Designing a minibinder against a bacterial PIN domain

The site on this bacterial PIN domain-containing protein posed a problem of mixed chemistry. Arginines lay among acidic side chains, exposed backbone and a few hydrophobic residues, spread across helices, strands and loops. A binder covering such a surface has to offer partners to the polar groups it removes from water, while fitting closely around the nonpolar ones.

The target sequence was: MTRYVVDAGVVLRLAAEGVVVGGDDELLAPTLVRSQTLSLLHEAVQRGDLTAGEGRERLTAVNAVLQRTRLLGDAVLRRTAWDLATRLGWASTYDAEYLALTRLQGDAFVTLDPELARRAADEVTTAPYEALG

The starting binder, 81 residues long, was: QPVFDNLDDEASFARMARYVLRRYDREEGAGFGDAEIEELVPLLLAQYRDADDPRAFGKDLADSKPRRFGRYLAAVLEQAQ

All structures and binding effects here were computed rather than measured, and they may be mistaken. A script chose the replacements, and each variant was compared with the baseline, the best design up to that point.

In the starting model, the binder's second helix and the following loop lay against target G73 to R78. Its third helix faced target R3 and R70, while its fourth reached both target V76 and the stretch from R103 to D107.

As a variant of the baseline, D50E with Y72H was predicted to be a far weaker binder. Binder D50, in the second helix, had hydrogen-bonded to the backbone of target A75. Y72, in the fourth, had bonded to target D74 and rested against D74, V76 and Q105. Histidine may have been too short to do the same, but the variant could not be placed reliably, and either replacement could have been responsible.

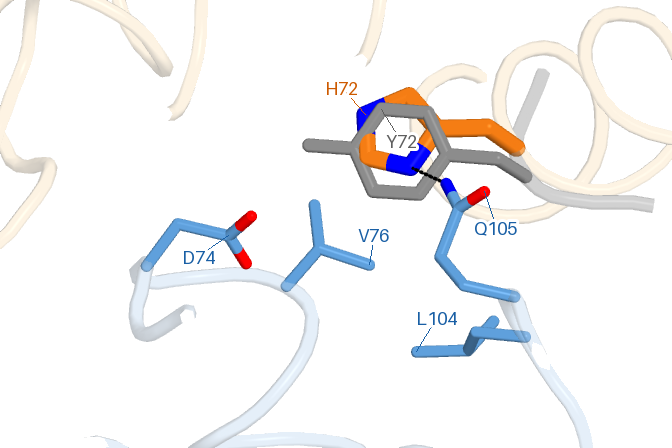
Binder Y72H beside target D74, V76 and Q105, with the old side chain gray, the new one orange and target residues blue. These views use one predicted model apiece and draw its polar contacts as dashes; the text counts only contacts that most of the models share.

For D52Q, the computed consequence for complex formation was a large loss. In the loop after the second helix, glutamine kept the hydrogen bond to target T31 and the backbone pairing with G73, but lost the packing against G73 and the salt bridge to R78. This suggested that a neutral amide was a poor substitute for a carboxylate beside that arginine.

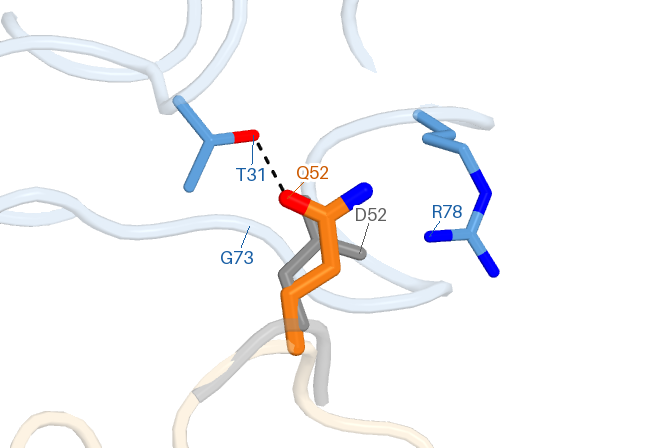
Binder D52Q with target T31, G73 and R78.

The predicted outcome of D52P with R68A was a large loss of binding, and no dependable complex emerged. Proline has neither the charge that D52 offered target R78 nor a backbone NH. Alanine, in the fourth helix, could not reproduce the salt bridge from R68 to target D107. The two effects could not be separated.

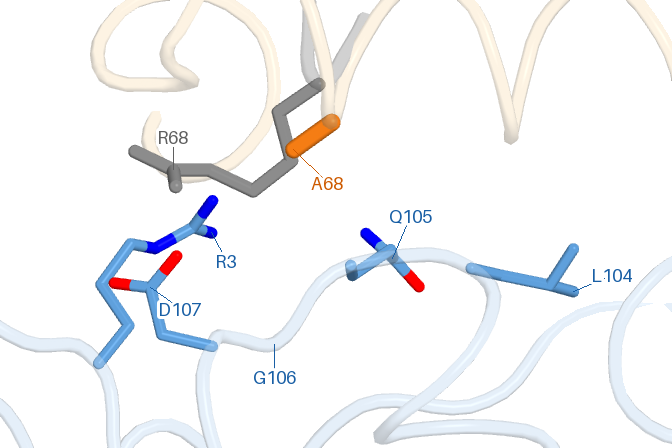
Binder R68A near target R3, Q105 and D107.

With Q47R and D60I, modelled binding suffered badly. Binder Q47, in the second helix, had hydrogen-bonded to the backbone of target V76. D60, in the third, had paired with target R3 and R70 and bonded to Q105. An isoleucine side chain offers those polar groups no partner, although the uncertain placement of the variant left that explanation tentative.

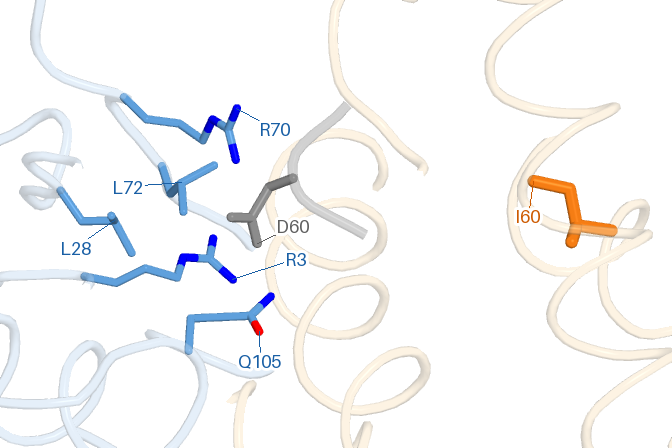
Binder D60I laid onto the earlier design's pose, near target R3, R70 and Q105.

The variant with S64W and R68K, modelled with the target, seemed a much weaker binder. Tryptophan removed the small loop hydroxyl that had bonded to target R3. Lysine kept the positive charge for target D107 but lacked the flat guanidinium group of arginine. Either bulk or altered geometry could have mattered, and there was no trustworthy complex to decide between them.

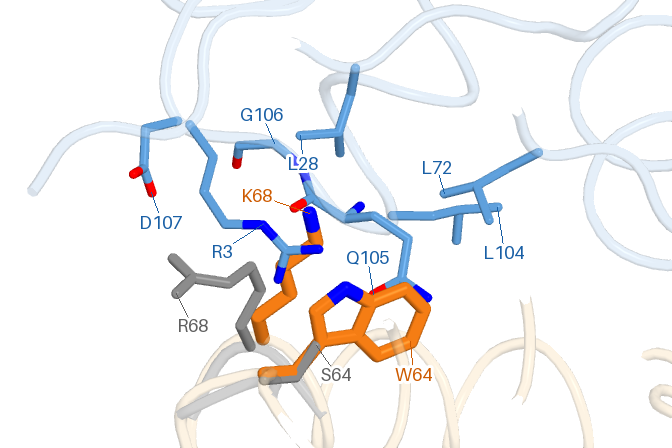
Binder S64W and R68K superimposed on the earlier pose, near target R3, Q105 and D107.

The variant with A75G and Q79K was expected to bind far less strongly, and its position on the target was unresolved. Both sites lay in the fourth helix. Binder A75 had only grazed the target, but glycine tends to loosen helices. Q79 had hydrogen-bonded to target T80 and the backbone of V76 while lying against R79, where lysine might have been repelled.

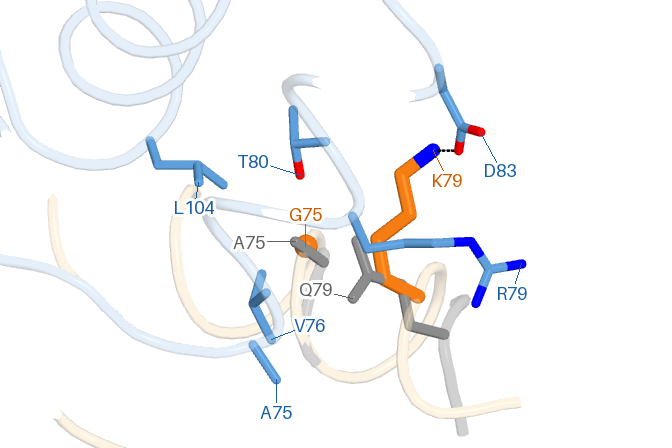
Binder A75G and Q79K with target V76, R79, T80 and L104.

As a variant of the baseline, binder V76W was a far weaker partner in the prediction. This fourth-helix valine had made only glancing contact with the target's own V76. No reliable arrangement was found for the tryptophan variant, perhaps because the large ring had no room.

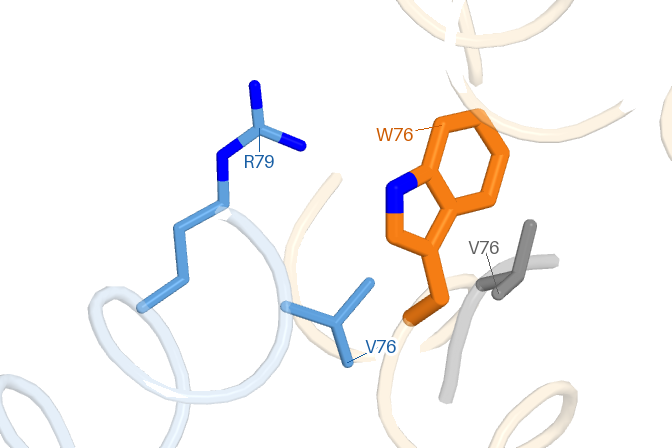
Binder V76W beside target V76 and R79.

For A56E, the computed consequence was a gain in binding. The alanine, in the third helix, had sat at the fringe of target R70, L71 and L72. Glutamate reached R70 and formed a salt bridge, apparently putting an underused position to work. A56E was carried forward into the baseline.

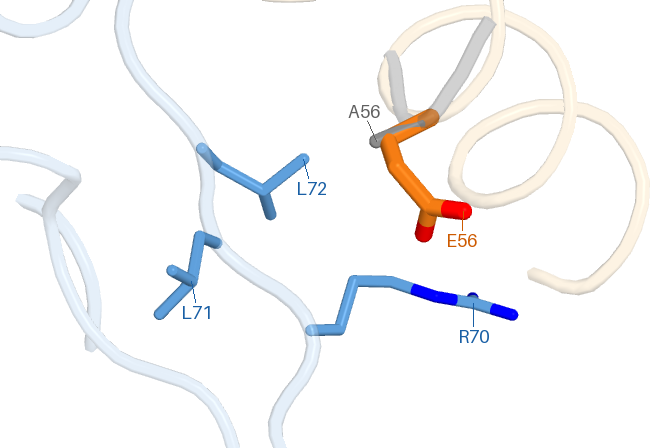
Binder A56E with target R70, L71 and L72.

The outcome of A51M with R68M was a large predicted loss. Binder A51, in the loop, had lightly brushed target G73 and D74. Methionine at 68 preserved much of arginine's length but none of its charge for target D107. That missing charge or crowding in the loop may have been the cause, but the complex was too uncertain to tell.

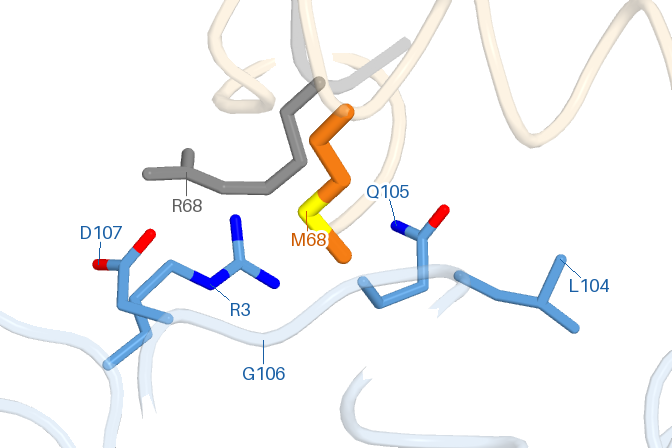
Binder R68M overlaid on the earlier pose, near target R3, Q105 and D107.

With A51L and Q79H, predicted binding fell sharply, leaving no credible placement. Leucine added bulk beside target G73 and D74, and a rigid histidine ring may have missed the hydrogen bonds that glutamine made to target V76 and T80. Neither replacement was tested alone.

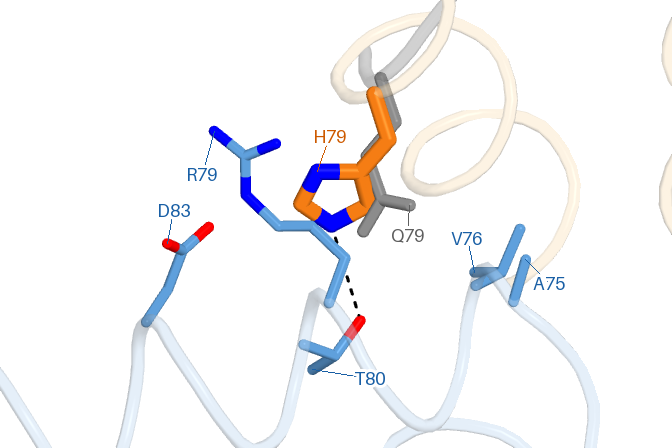
Binder Q79H near target V76, R79 and T80.

The L43F variant, modelled in complex, appeared to be a much weaker binder. Neither side chain at this second-helix position made lasting contact with the target, yet binder Q79 lost its bond to the backbone of target V76. Contacts at 43 did not explain the result, though the ring may have shifted the binder's helices.

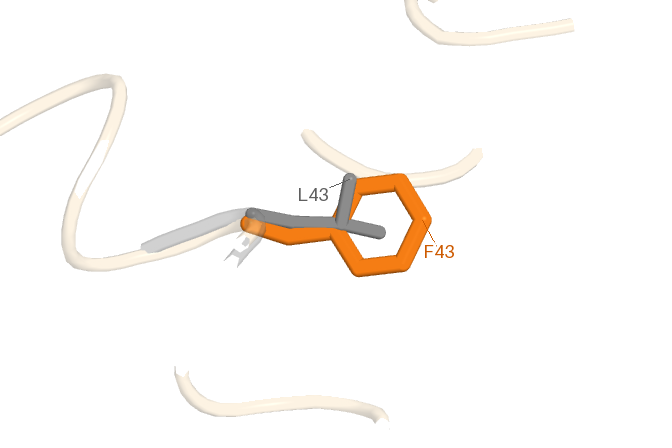
Binder L43F, with no target residue close enough to be drawn.

The variant with Y72E and Q79H was predicted to bind much less strongly. Glutamate removed the aromatic ring that had covered target V76 and would have brought a negative charge toward D74. That seemed unfavorable, but the bonds of binder Q79 were also at stake, and the model settled on no clear complex.

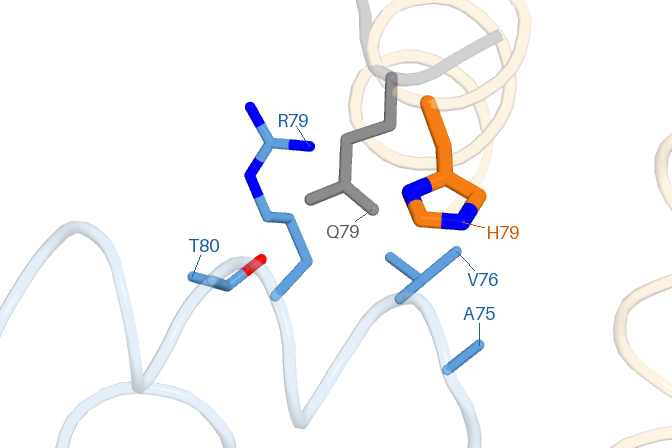
Binder Q79H placed on the earlier design's pose, beside target V76, R79 and T80.

As a variant of the baseline, D63E was computed to be about equally effective, and it was not kept. The longer acid in the third helix retained both the salt bridge to target R70 and the proximity to the like-charged E26. Binder S64 lost its hydrogen bond to target R3 at no evident cost.

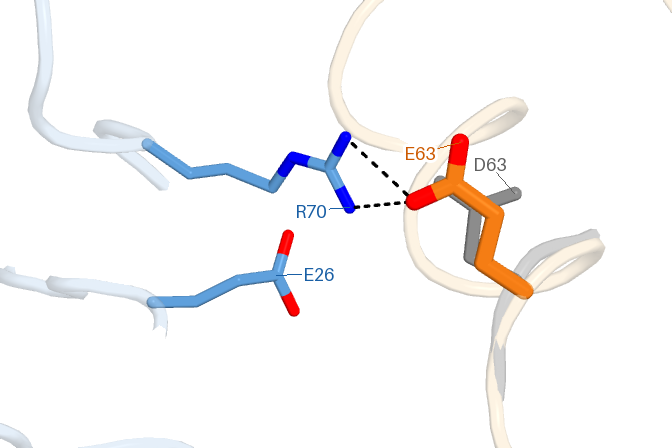
Binder D63E with target E26 and R70.

For E56Q, the predicted consequence was a loss of binding. Glutamine is close to glutamate in size, but the salt bridge to target R70 gave way to marginal contact. The comparison pointed to charge, more than length, as the source of the earlier gain at this position.

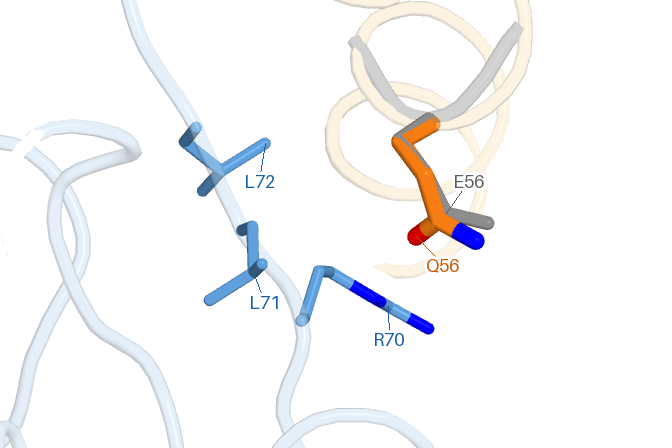
Binder E56Q beside target R70, L71 and L72.

The computed outcome of D50V with A51R was a large loss of binding. Valine could not supply the side-chain hydrogen bond from D50 to the backbone of target A75. Arginine might have paired with target D74, but it also brought bulk and positive charge near R78. Without a reliable complex, these remained conjectures.

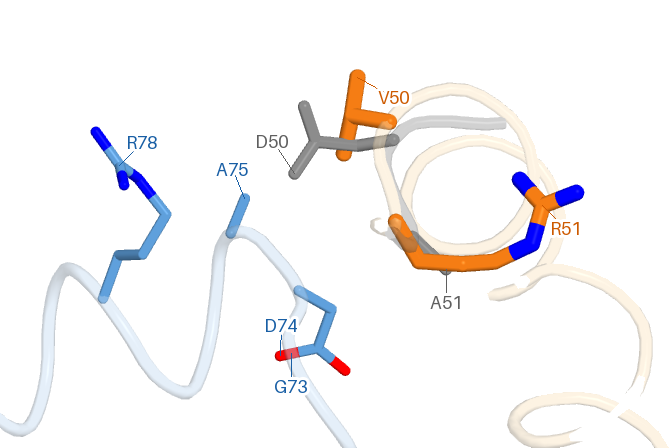
Binder D50V and A51R with target G73, D74, A75 and R78.

With F57R and R68G, modelled binding suffered greatly. In the third helix, arginine turned the faint contact of F57 into a salt bridge with target D74. Glycine at 68, however, gave up the bridge to target D107 and the packing against R3 and Q105, and binder S64 lost its bond to R3. The new ion pair may have been outweighed by those losses or by removal of the phenyl ring.

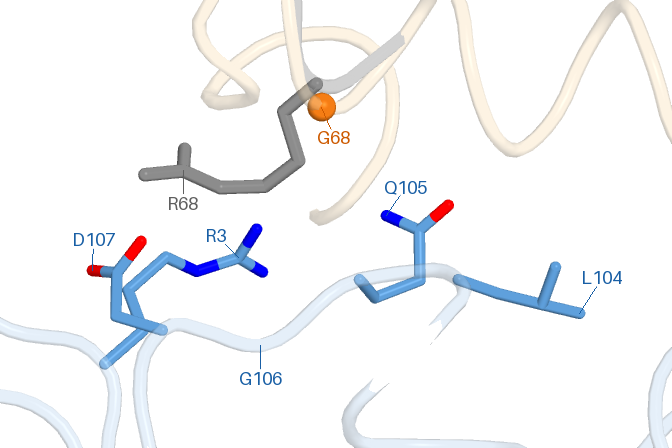
Binder R68G near target R3, L104, Q105 and D107.

The variant with D52E and R71V seemed, in the model, a far weaker binder. Glutamate preserved the contacts of D52, whereas valine, in the fourth helix, lost the hydrogen bonds from R71 to the backbone of target R103 and G106. Binder S64 also released target R3, and Y72 came away from Q105. Suspicion fell more on R71V, although the longer acid could have strained the loop.

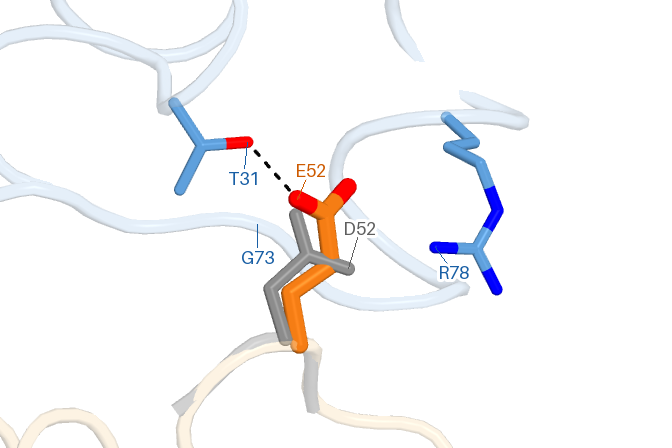
Binder D52E with target T31, G73 and R78.

The Q79I variant was expected to bind far less strongly. Isoleucine still lay against target V76 and R79, but the hydrogen bonds to T80 and the V76 backbone disappeared, as did the bond from binder S64 to target R3. This single replacement suggested that packing alone was insufficient at 79.

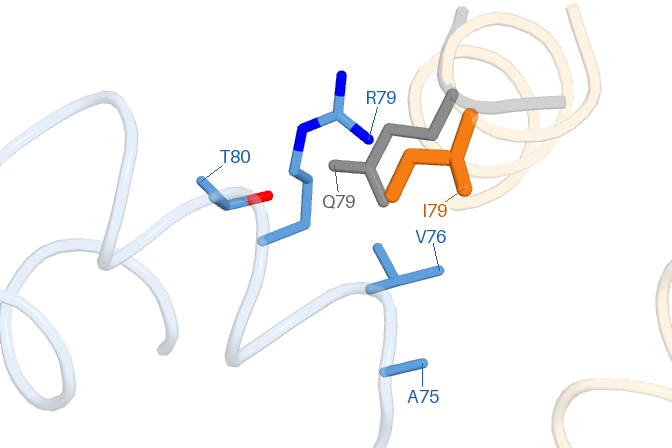
Binder Q79I beside target V76, R79 and T80.

As a variant of the baseline, K59R with D60S was predicted to be a far stronger binder, and both third-helix replacements were kept. Position 59 remained only loosely in touch with target R70. Serine at 60 gave up the salt bridges to target R3 and R70, but hydrogen-bonded to R3 through both backbone and side chain, kept the bond to Q105 and still rested on R70 and L72. Elsewhere, binder F57 gained packing against target D74, R68 against G106 and Y72 against L104, while Y72 left Q105 and S64 lost its bond to R3. A smaller residue that stayed polar, unlike the earlier isoleucine, may have let the helices seat more closely, but neither replacement was isolated.

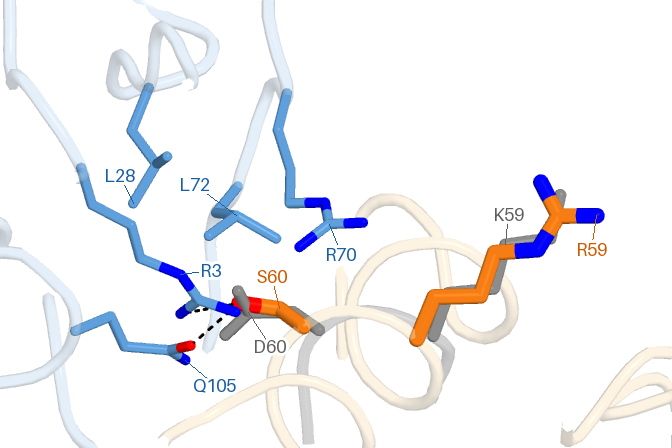
Binder K59R and D60S with target R3, R70, L72 and Q105.

The best design overall carried A56E, K59R and D60S. It was predicted to bind far better than the start, with a confidently modelled interface.

Its sequence was: QPVFDNLDDEASFARMARYVLRRYDREEGAGFGDAEIEELVPLLLAQYRDADDPREFGRSLADSKPRRFGRYLAAVLEQAQ

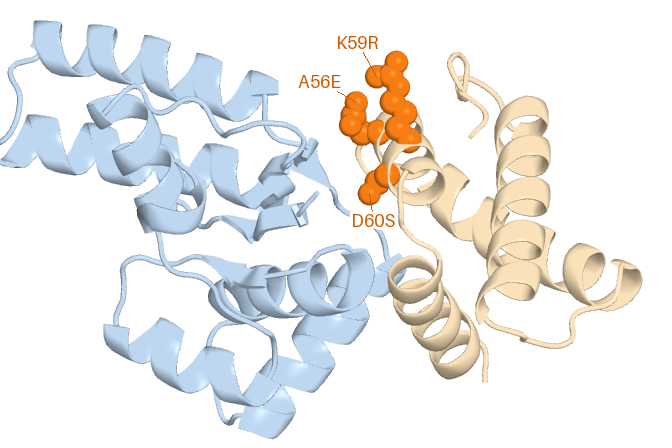
The final complex, with the target pale blue, the binder pale orange and the side chains that differ from the start as orange spheres.

The predictions favored acidic side chains at binder 52 and 56, facing target R78 and R70, and a hydrogen-bonding glutamine at 79 for target T80 and the V76 backbone. Single replacements supported each of these preferences. Paired replacements gave less direct support for a small polar residue at 60 alongside R59, for arginine at 68 facing target D107, for arginine at 71 reaching the backbone of target R103, and for tyrosine at 72 against target D74, V76 and L104. Either acid served at 63.

The predictions disfavored neutral amides in place of the acids at 52 and 56, a purely hydrophobic side chain at 79, and large aromatic replacements at binder 43 and 76. Every variant that altered 47 or 50, or enlarged 51, also fared poorly, though always with a second replacement present. Overall, the models preferred well-placed charges and preserved hydrogen bonds to the target backbone, and an added salt bridge did not by itself ensure a better design.